Mutating a nanobody against a TetR family regulator

The surface our nanobody covers is mostly helical, with hydrophobic side chains lying among threonines and many charged residues, largely acidic. It belongs to a TetR family transcriptional regulator from Bacillales.

Target sequence: MPKITFFNLPEDKRENLVHAAKKEFARVPLYQASISNIIKDAKIPRGSFYQYFDDKEDAFFYLLNSHVSAYKLHFLEMLRKNNGDIFDAMIDFYTTIITEEKENLQFLRNLFLNMTHRIENVMARSFGENDLNEDFKKISNLINKERLNIQHEHEIFHMMQIISSVTFHNIVKKFAGELPFEEAVNNYRTEIYLLKKGFVSG

Starting nanobody: QVQLVETGGGLVQPGGSLRLSCTASGFDFSKSIMTWYRQAPGKQRELVAVITSLRDGTNYTDSVRGRFTISRDNTKNMVYLQMNSLKPEDTAVYYCNVHTSDSWGQGTQVTVSS

In silico complex, binder last:
């Protein structure tokens, strides 16, 4: 967790430091990242970095939590825009992730190709760990269940786990294989359509 | 219900430029991912370009990257496709759509002929 001195920074200086850190984590994965590059880009002394963060991991997980929170809000927006159609919302969400501006796209690429247990835990906690979690319940309440062949919250949770697993695999395949954009979108859409046939009555 | 009207197509020489426009209604335009597709005679409709609602991110099929530019105007509910350095293989009917919609407009014909 960042130190109190980080949160006491003027907003413009805090944003400059966060941007410098994000730029480094977009350049290379966390385990290769250099505090020296962050301080050089932010134009601060090395001792100043440690006034704000315990280590580079502390800065990374602050950034990760910020990104996950922003993507959760965007996902909820896509779900509302699609009138609760989870399958259409996931197609929009996947397309957004692989269509990010260059620096964000490189950060996501490094993140998904270098997953750790700690990174997985941040993601899992942010979207709800079980069918009793309030974050999951919020998502479930927005899902249109009228045409689904499942009704219990436990089943909705596992439907979301299945969709998430397919989505994660497609993101990794897109980045690892450097798939052309059209191919990545068409493959994902086909797989979501096949899943939809399994969950929709009739 | 989703309604889409494409305009701006025409006949142009190779190397020329065209700007396609799409007027959209019946959905929350500013929150929607907008897409251009094209369909050449005897071929399947293919994705050309996309513009997202998050930070107006853009992406393109490889054959048009660097030549075509998608943009949008949320105040007018319009999406555009600027097509530069046109080639005979760009000849097709061009369609805009909301990324997840099955509803299609009539499209606009683009013909690139020497």
């Amino acid at each position: 967790m960042p130190k109190i001195t980080f949160f006491n920074l003027p907003e413009d200086k805090r944003e400059n430091l966060v941007h410098a850190a994000k730029k480094e984590f977009a350049r290379v994965p966390l385990y290769q990242a250099s505090i020296s590059n962050i301080i050089k880009d932010a134009k601060i002394p090395r001792g100043s970095f440690y006034q704000y963060f315990d280590d580079k991991e502390d800065a990374f997980f602050y950034l990760l939590n910020s990104h996950v929170s922003a993507y959760k809000l965007h996902f909820l927006e896509m779900l509302r825009k699609n009138n609760g159609d989870i399958f259409d919302a996931m197609i929009d969400f996947y397309t957004t992730i692989i269509t990010e501006e260059k620096e964000n796209l490189q950060f996501l690429r490094n993140l998904f190709l270098n997953m750790t247990h700690r990174i997985e835990n941040v993601m899992a906690r942010s979207f709800g760990e079980n069918d009793l979690n309030e974050d999951f319940k919020k998502i479930s309440n927005l899902i249109n269940k009228e045409r689904l062949n499942i009704q219990h919250e436990h089943e909705i949770f596992h439907m979301m786990q299945i969709i998430s697993s397919v989505t994660f695999h497609n993101i990794v395949k897109k980045f690892a294989g450097e798939l052309p954009f059209e191919e990545a979108v068409n493959n994902y859409r086909t797989e979501i359509y096949l899943l939809k046939k399994g969950f929709v009555s009739g | 219900q989703v309604q889409l009207v494409e305009t701006g197509g025409g006949l142009v020489q190779p190397g020329g430029s065209l700007r396609l426009s799409c007027t959209a209604s019946g959905f929350d335009f500013s929150k929607s991912i907008m897409t251009w597709y094209r369909q050449a005679p005897g071929k399947q409709r293919e994705l050309v370009a996309v513009i997202t609602s998050l930070r107006d991110g853009t992406n393109y099929t490889d054959s048009v990257r660097g030549r075509f530019t998608i943009s949008r105007d949320n105040t007018k509910n319009m999406v555009y496709l600027q097509m530069n350095s046109l080639k005979p293989e760009d000849t097709a009917v061009y369609y805009c759509n909301v990324h997840t919609s099955d509803s299609w407009g009539q499209g606009t014909q683009v013909t690139v002929s020497s």

Every structure and outcome here is computed, and none has been confirmed by experiment. Each step makes one mutation in the baseline, the best nanobody so far.

1. Is T100W worth making, when the binder's Thr100 in CDR3 rests against target Asp88 and Ile91? Probably not; binding is predicted to fall sharply. No reliable placement emerges, so we can only infer that tryptophan is too bulky for this spot.

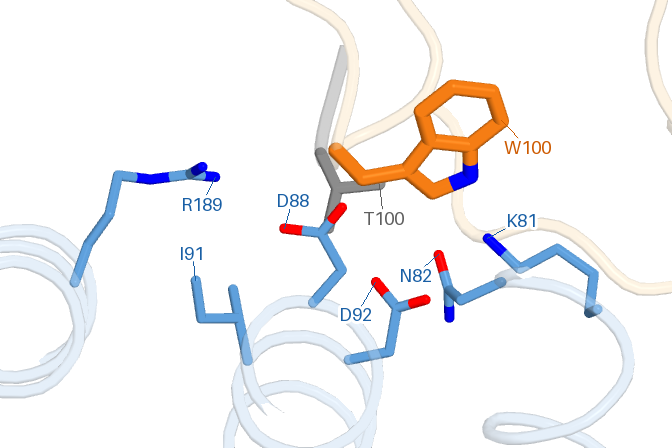
T100W near target Asp88 and Ile91, with the old side chain gray, the new one orange and target residues blue. These views use one predicted model apiece and draw its polar contacts as dashes; the text goes by what most predictions agree on, which may be fewer bonds.

2. Does S53F, at a CDR2 serine that only grazes target His74 and Met78, make the nanobody bind more tightly? No, far less tightly, by prediction. The modelled complex is uncertain, but a light contact need not mean there is room for a ring.

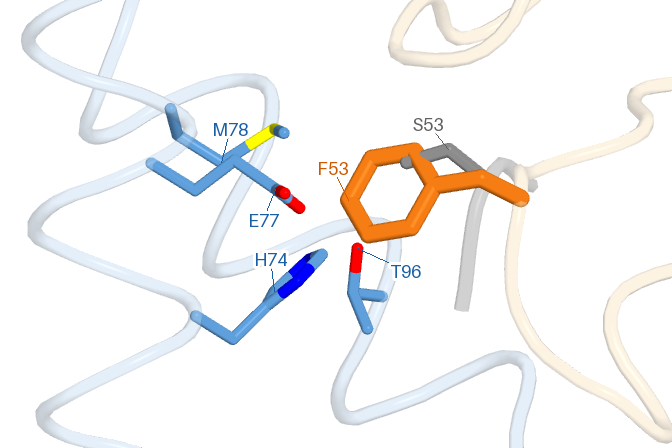
S53F beside target His74, Glu77, Met78 and Thr96.

3. What is G57T likely to do, given that this CDR2 glycine just brushes target Thr99? Likely diminish binding, and the computed loss is large. With no dependable contacts to read, we might suspect that threonine's branch, right next to the backbone, suits the loop poorly.

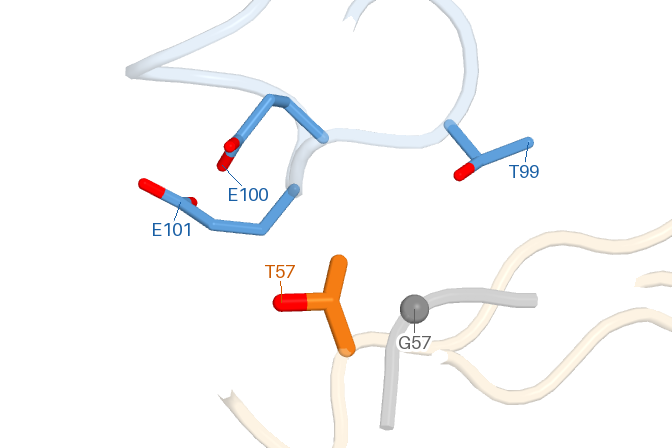
G57T with target Thr99, Glu100 and Glu101.

4. Does D28T, replacing a CDR1 aspartate in faint contact with target Lys81, give a stronger binder? No, the prediction is for a much weaker one, whose position is unresolved. The negative charge may help attract that lysine, or the aspartate may shape its own loop.

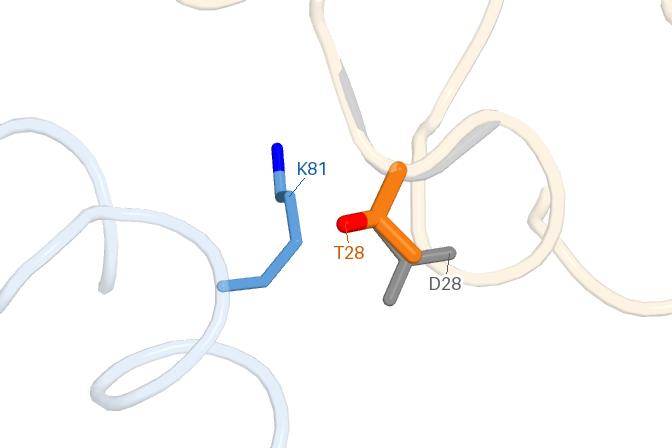
D28T alongside target Lys81.

5. The binder's Lys31 in CDR1 lies against target Glu77 and Lys81, forming a salt bridge with the glutamate. Would K31F pay off? Probably not; a steep drop in binding is expected. The docking is doubtful, though an oily ring plausibly makes a poor neighbor for two charged residues.

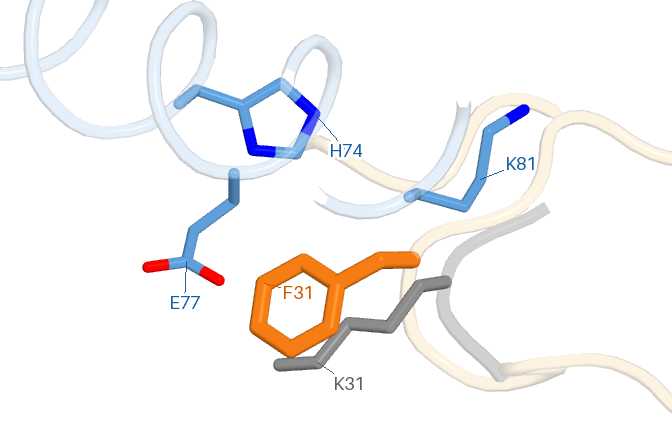
K31F near target His74, Glu77 and Lys81.

6. The binder's Asn59 in CDR2 hydrogen-bonds to the backbone of target Ile98 and touches target Thr99 and Phe181. Does N59T tighten the grip? No, it is predicted to loosen it. No clear arrangement results; threonine is polar too, but perhaps too short to reach that backbone.

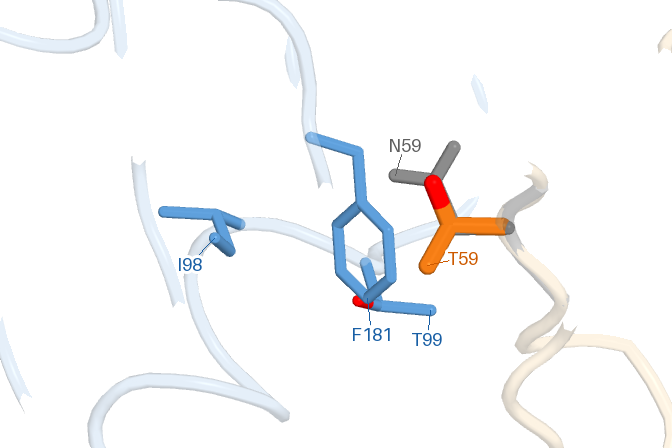
N59T beside target Ile98, Thr99 and Phe181.

7. What should we expect from I33L, where the CDR1 isoleucine sits against target Asp92 and Thr95? Greatly diminished binding, according to the computation, and no trustworthy structure. Leucine has the same atoms but branches farther out, so shape seems to matter here beyond hydrophobicity.

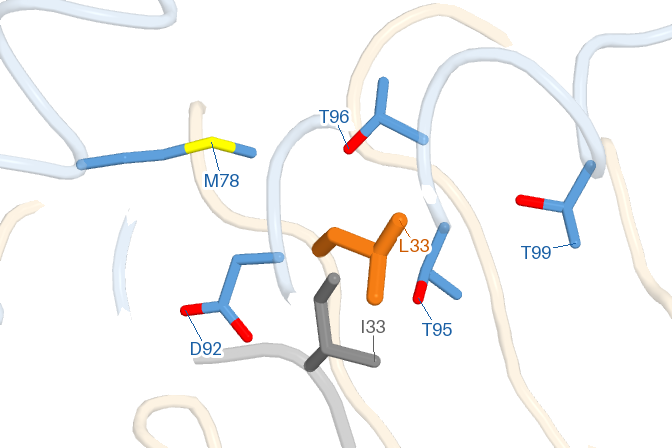
I33L among target Met78, Asp92, Thr95 and Thr96.

8. Is K31V, which removes the binder lysine touching target Glu77 and Lys81, a stronger binder than the baseline? No, it is modelled as weaker, though the loss is smaller than with phenylalanine. Its contacts cannot be assigned with confidence. Both replacements give up a flexible, positive side chain, which may be their shared cost.

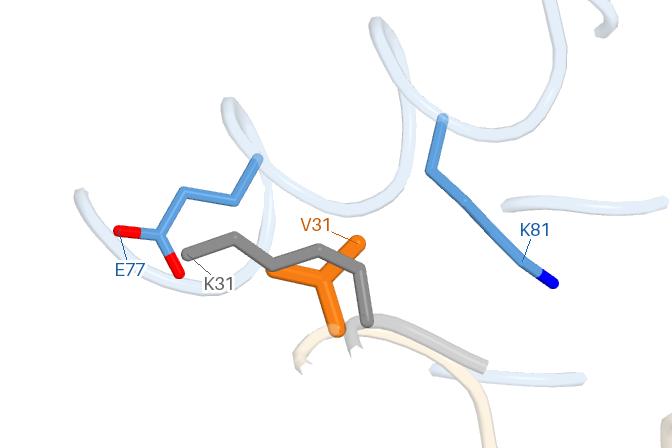
K31V with target Glu77 and Lys81.

9. How about V50T, at the CDR2 valine that leans on target Phe181: is it worthwhile? Probably not; predicted binding falls a long way, and the nanobody finds no convincing seat. Threonine is close to valine in shape, so the likely trouble is a hydroxyl where the aromatic ring prefers a methyl.

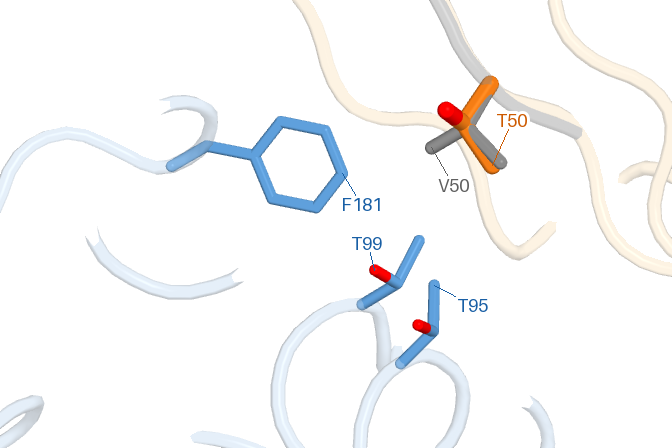
V50T near target Thr95, Thr99 and Phe181.

10. Does the nanobody hold on more tightly with N59G, which removes the side chain bonded to the backbone of target Ile98? No, the computed hold is much looser. The geometry is unsettled, but glycine presumably forfeits both that bond and the packing against target Thr99 and Phe181.

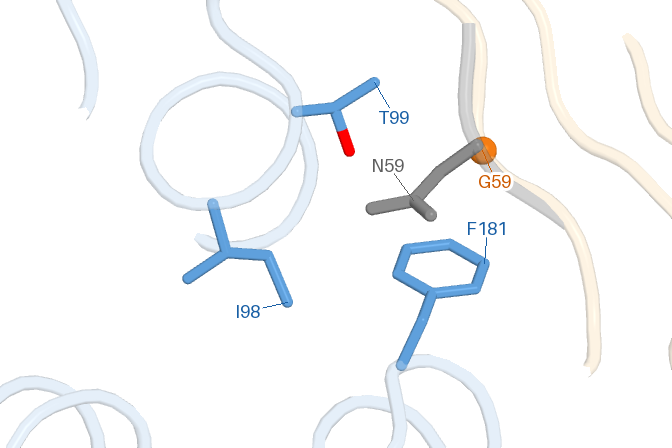
N59G with target Ile98, Thr99 and Phe181.

11. What is G57R likely to do at the CDR2 glycine that skims target Thr99? Likely enhance binding; a gain is predicted, and G57R joins the baseline. Arg57 lies against target Thr99 and Glu101. Unlike threonine, arginine is unbranched near the backbone and carries a positive charge outward, which may suit this acidic loop, although it forms no salt bridge. Elsewhere, binder Leu47 gains contact with target Val185, and binder His99 with target Ile91. Binder Lys31 loses its salt bridge to target Glu77, and binder Ile33 its packing against target Thr95.

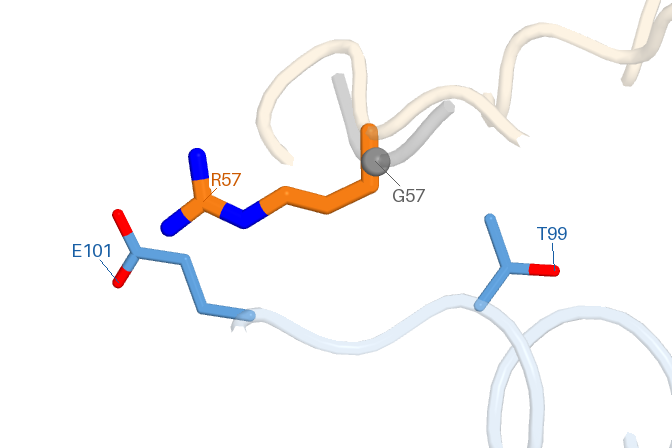
G57R beside target Thr99 and Glu101.

12. In this baseline the binder's Lys31 only grazes target Lys81. Does K31E make a stronger binder? No, a far weaker one is predicted, with no reliable placement. A negative charge may be repelled by nearby target Glu77, so even a lightly engaged lysine is not necessarily free to change.

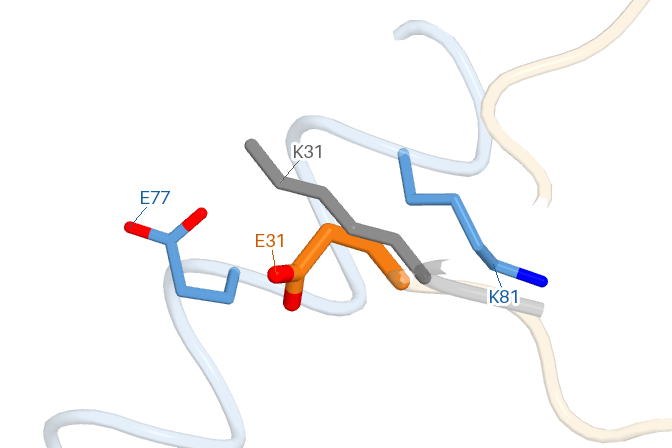
K31E alongside target Glu77 and Lys81.

13. Is N59Y worth a try, with the binder's asparagine still bonded to the backbone of target Ile98 and touching target Thr99 and Phe181? Probably not; binding is expected to drop heavily. The model is too uncertain to show new contacts. Shorter, absent and larger side chains have all lost here, suggesting that asparagine's reach and amide group fit closely.

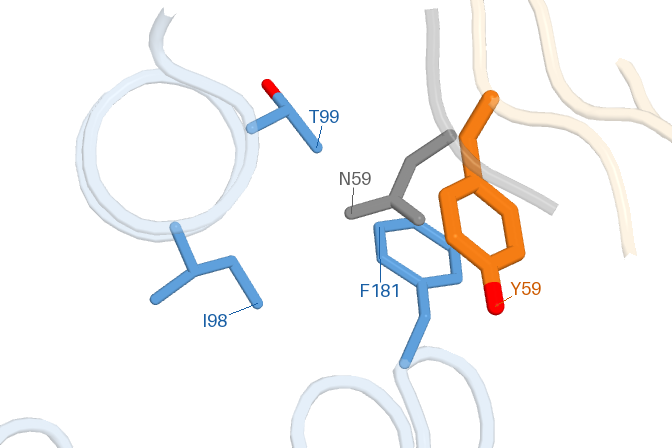
N59Y near target Ile98, Thr99 and Phe181.

14. Does T52L, at the CDR2 threonine resting on target Thr99, bind more tightly than the baseline? No, much less tightly in the prediction. The nanobody docks differently, with Leu52 against target Met1, Phe7, Tyr62 and Asn65. Leucine may fit the original site badly, being longer than threonine and branched farther out.

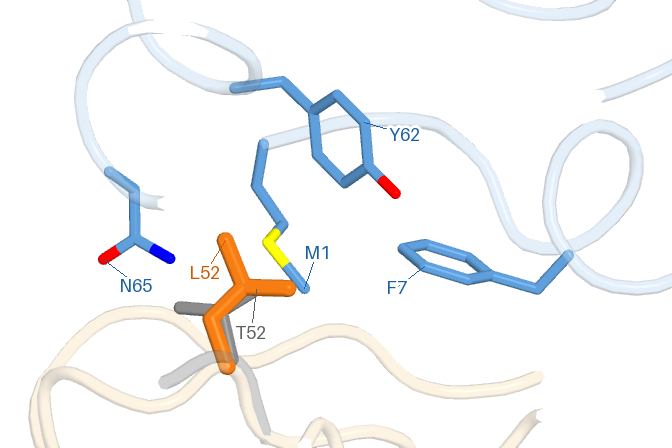
T52L with target Met1, Phe7, Tyr62 and Asn65.

15. What would T52I do to binding, replacing that same threonine against target Thr99? Likely diminish it, says the computation. Ile52 touches target Thr95, Thr96 and Thr99, while binder Arg57 gains packing and a salt bridge with target Glu100. These added contacts do not explain the loss, though the longer side chain may crowd the site.

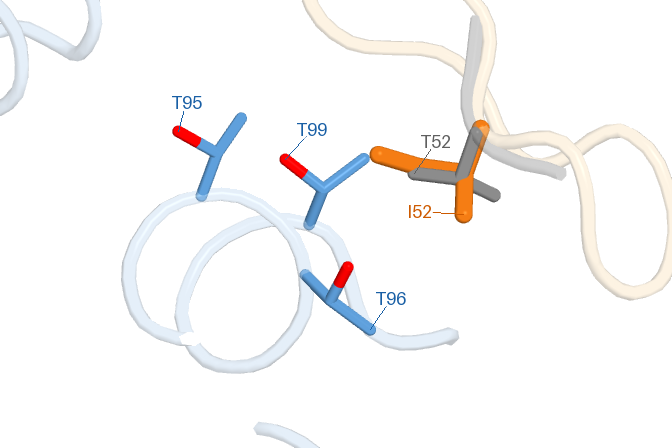
T52I beside target Thr95, Thr96 and Thr99.

16. Is T52V, again changing the binder threonine that meets target Thr99, a stronger binder than the baseline? Yes, it is predicted to be stronger, and the mutation is kept. Val52 still rests on target Thr99, so the contacts alone give no reason. Valine preserves threonine's size and branching while trading hydroxyl for methyl, which may suit a space too snug for leucine or isoleucine.

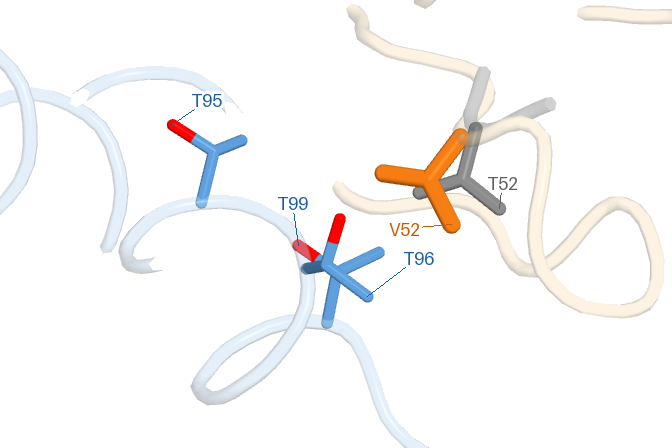
T52V beside target Thr95, Thr96 and Thr99.

The best design overall is T52V+G57R, with a confidently modelled interface and predicted binding far better than that of the starting nanobody.

Final sequence: QVQLVETGGGLVQPGGSLRLSCTASGFDFSKSIMTWYRQAPGKQRELVAVIVSLRDRTNYTDSVRGRFTISRDNTKNMVYLQMNSLKPEDTAVYYCNVHTSDSWGQGTQVTVSS

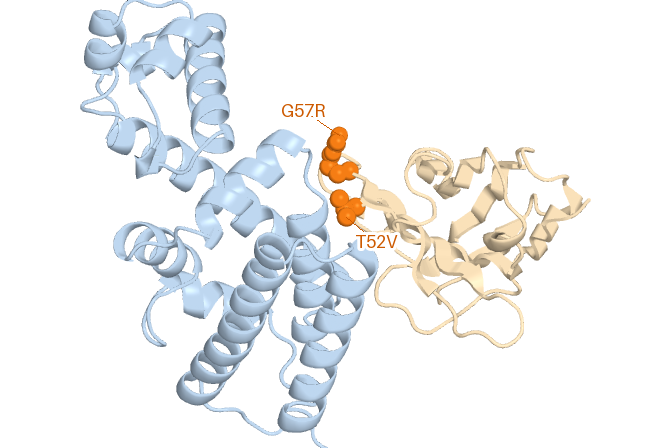
The whole final complex, with the target pale blue, the binder pale orange, and the binder's Val52 and Arg57 side chains as orange spheres.

So what does this target want from a binder? In CDR2, the predictions favor compact hydrophobic valines at positions 50 and 52, against target Phe181 and Thr99 respectively. They favor arginine at 57 beside target Glu101, and asparagine at 59 to reach the backbone of target Ile98. In CDR1 they favor keeping Asp28, Lys31 near target Glu77 and Lys81, and Ile33 against target Asp92. In CDR3, small Thr100 is preferred to tryptophan beside target Asp88 and Ile91.

Other binder residues help carry the modelled interface but were never varied. Leu47 covers target Phe181, Glu182 and Val185, and Leu54 meets target His74 and Thr96. Binder Arg55 forms a salt bridge with target Glu100, Thr61 hydrogen-bonds to target Glu182, and His99 to target Thr95 and Arg189.

The predictions argue against the aromatic replacements tried at binder positions 31, 53, 59 and 100, valine or glutamate at 31, threonine at 50 or 57, and side chains longer than valine at 52. Even swaps that look conservative deserve care, because a shifted branch or a single hydroxyl can greatly weaken predicted binding.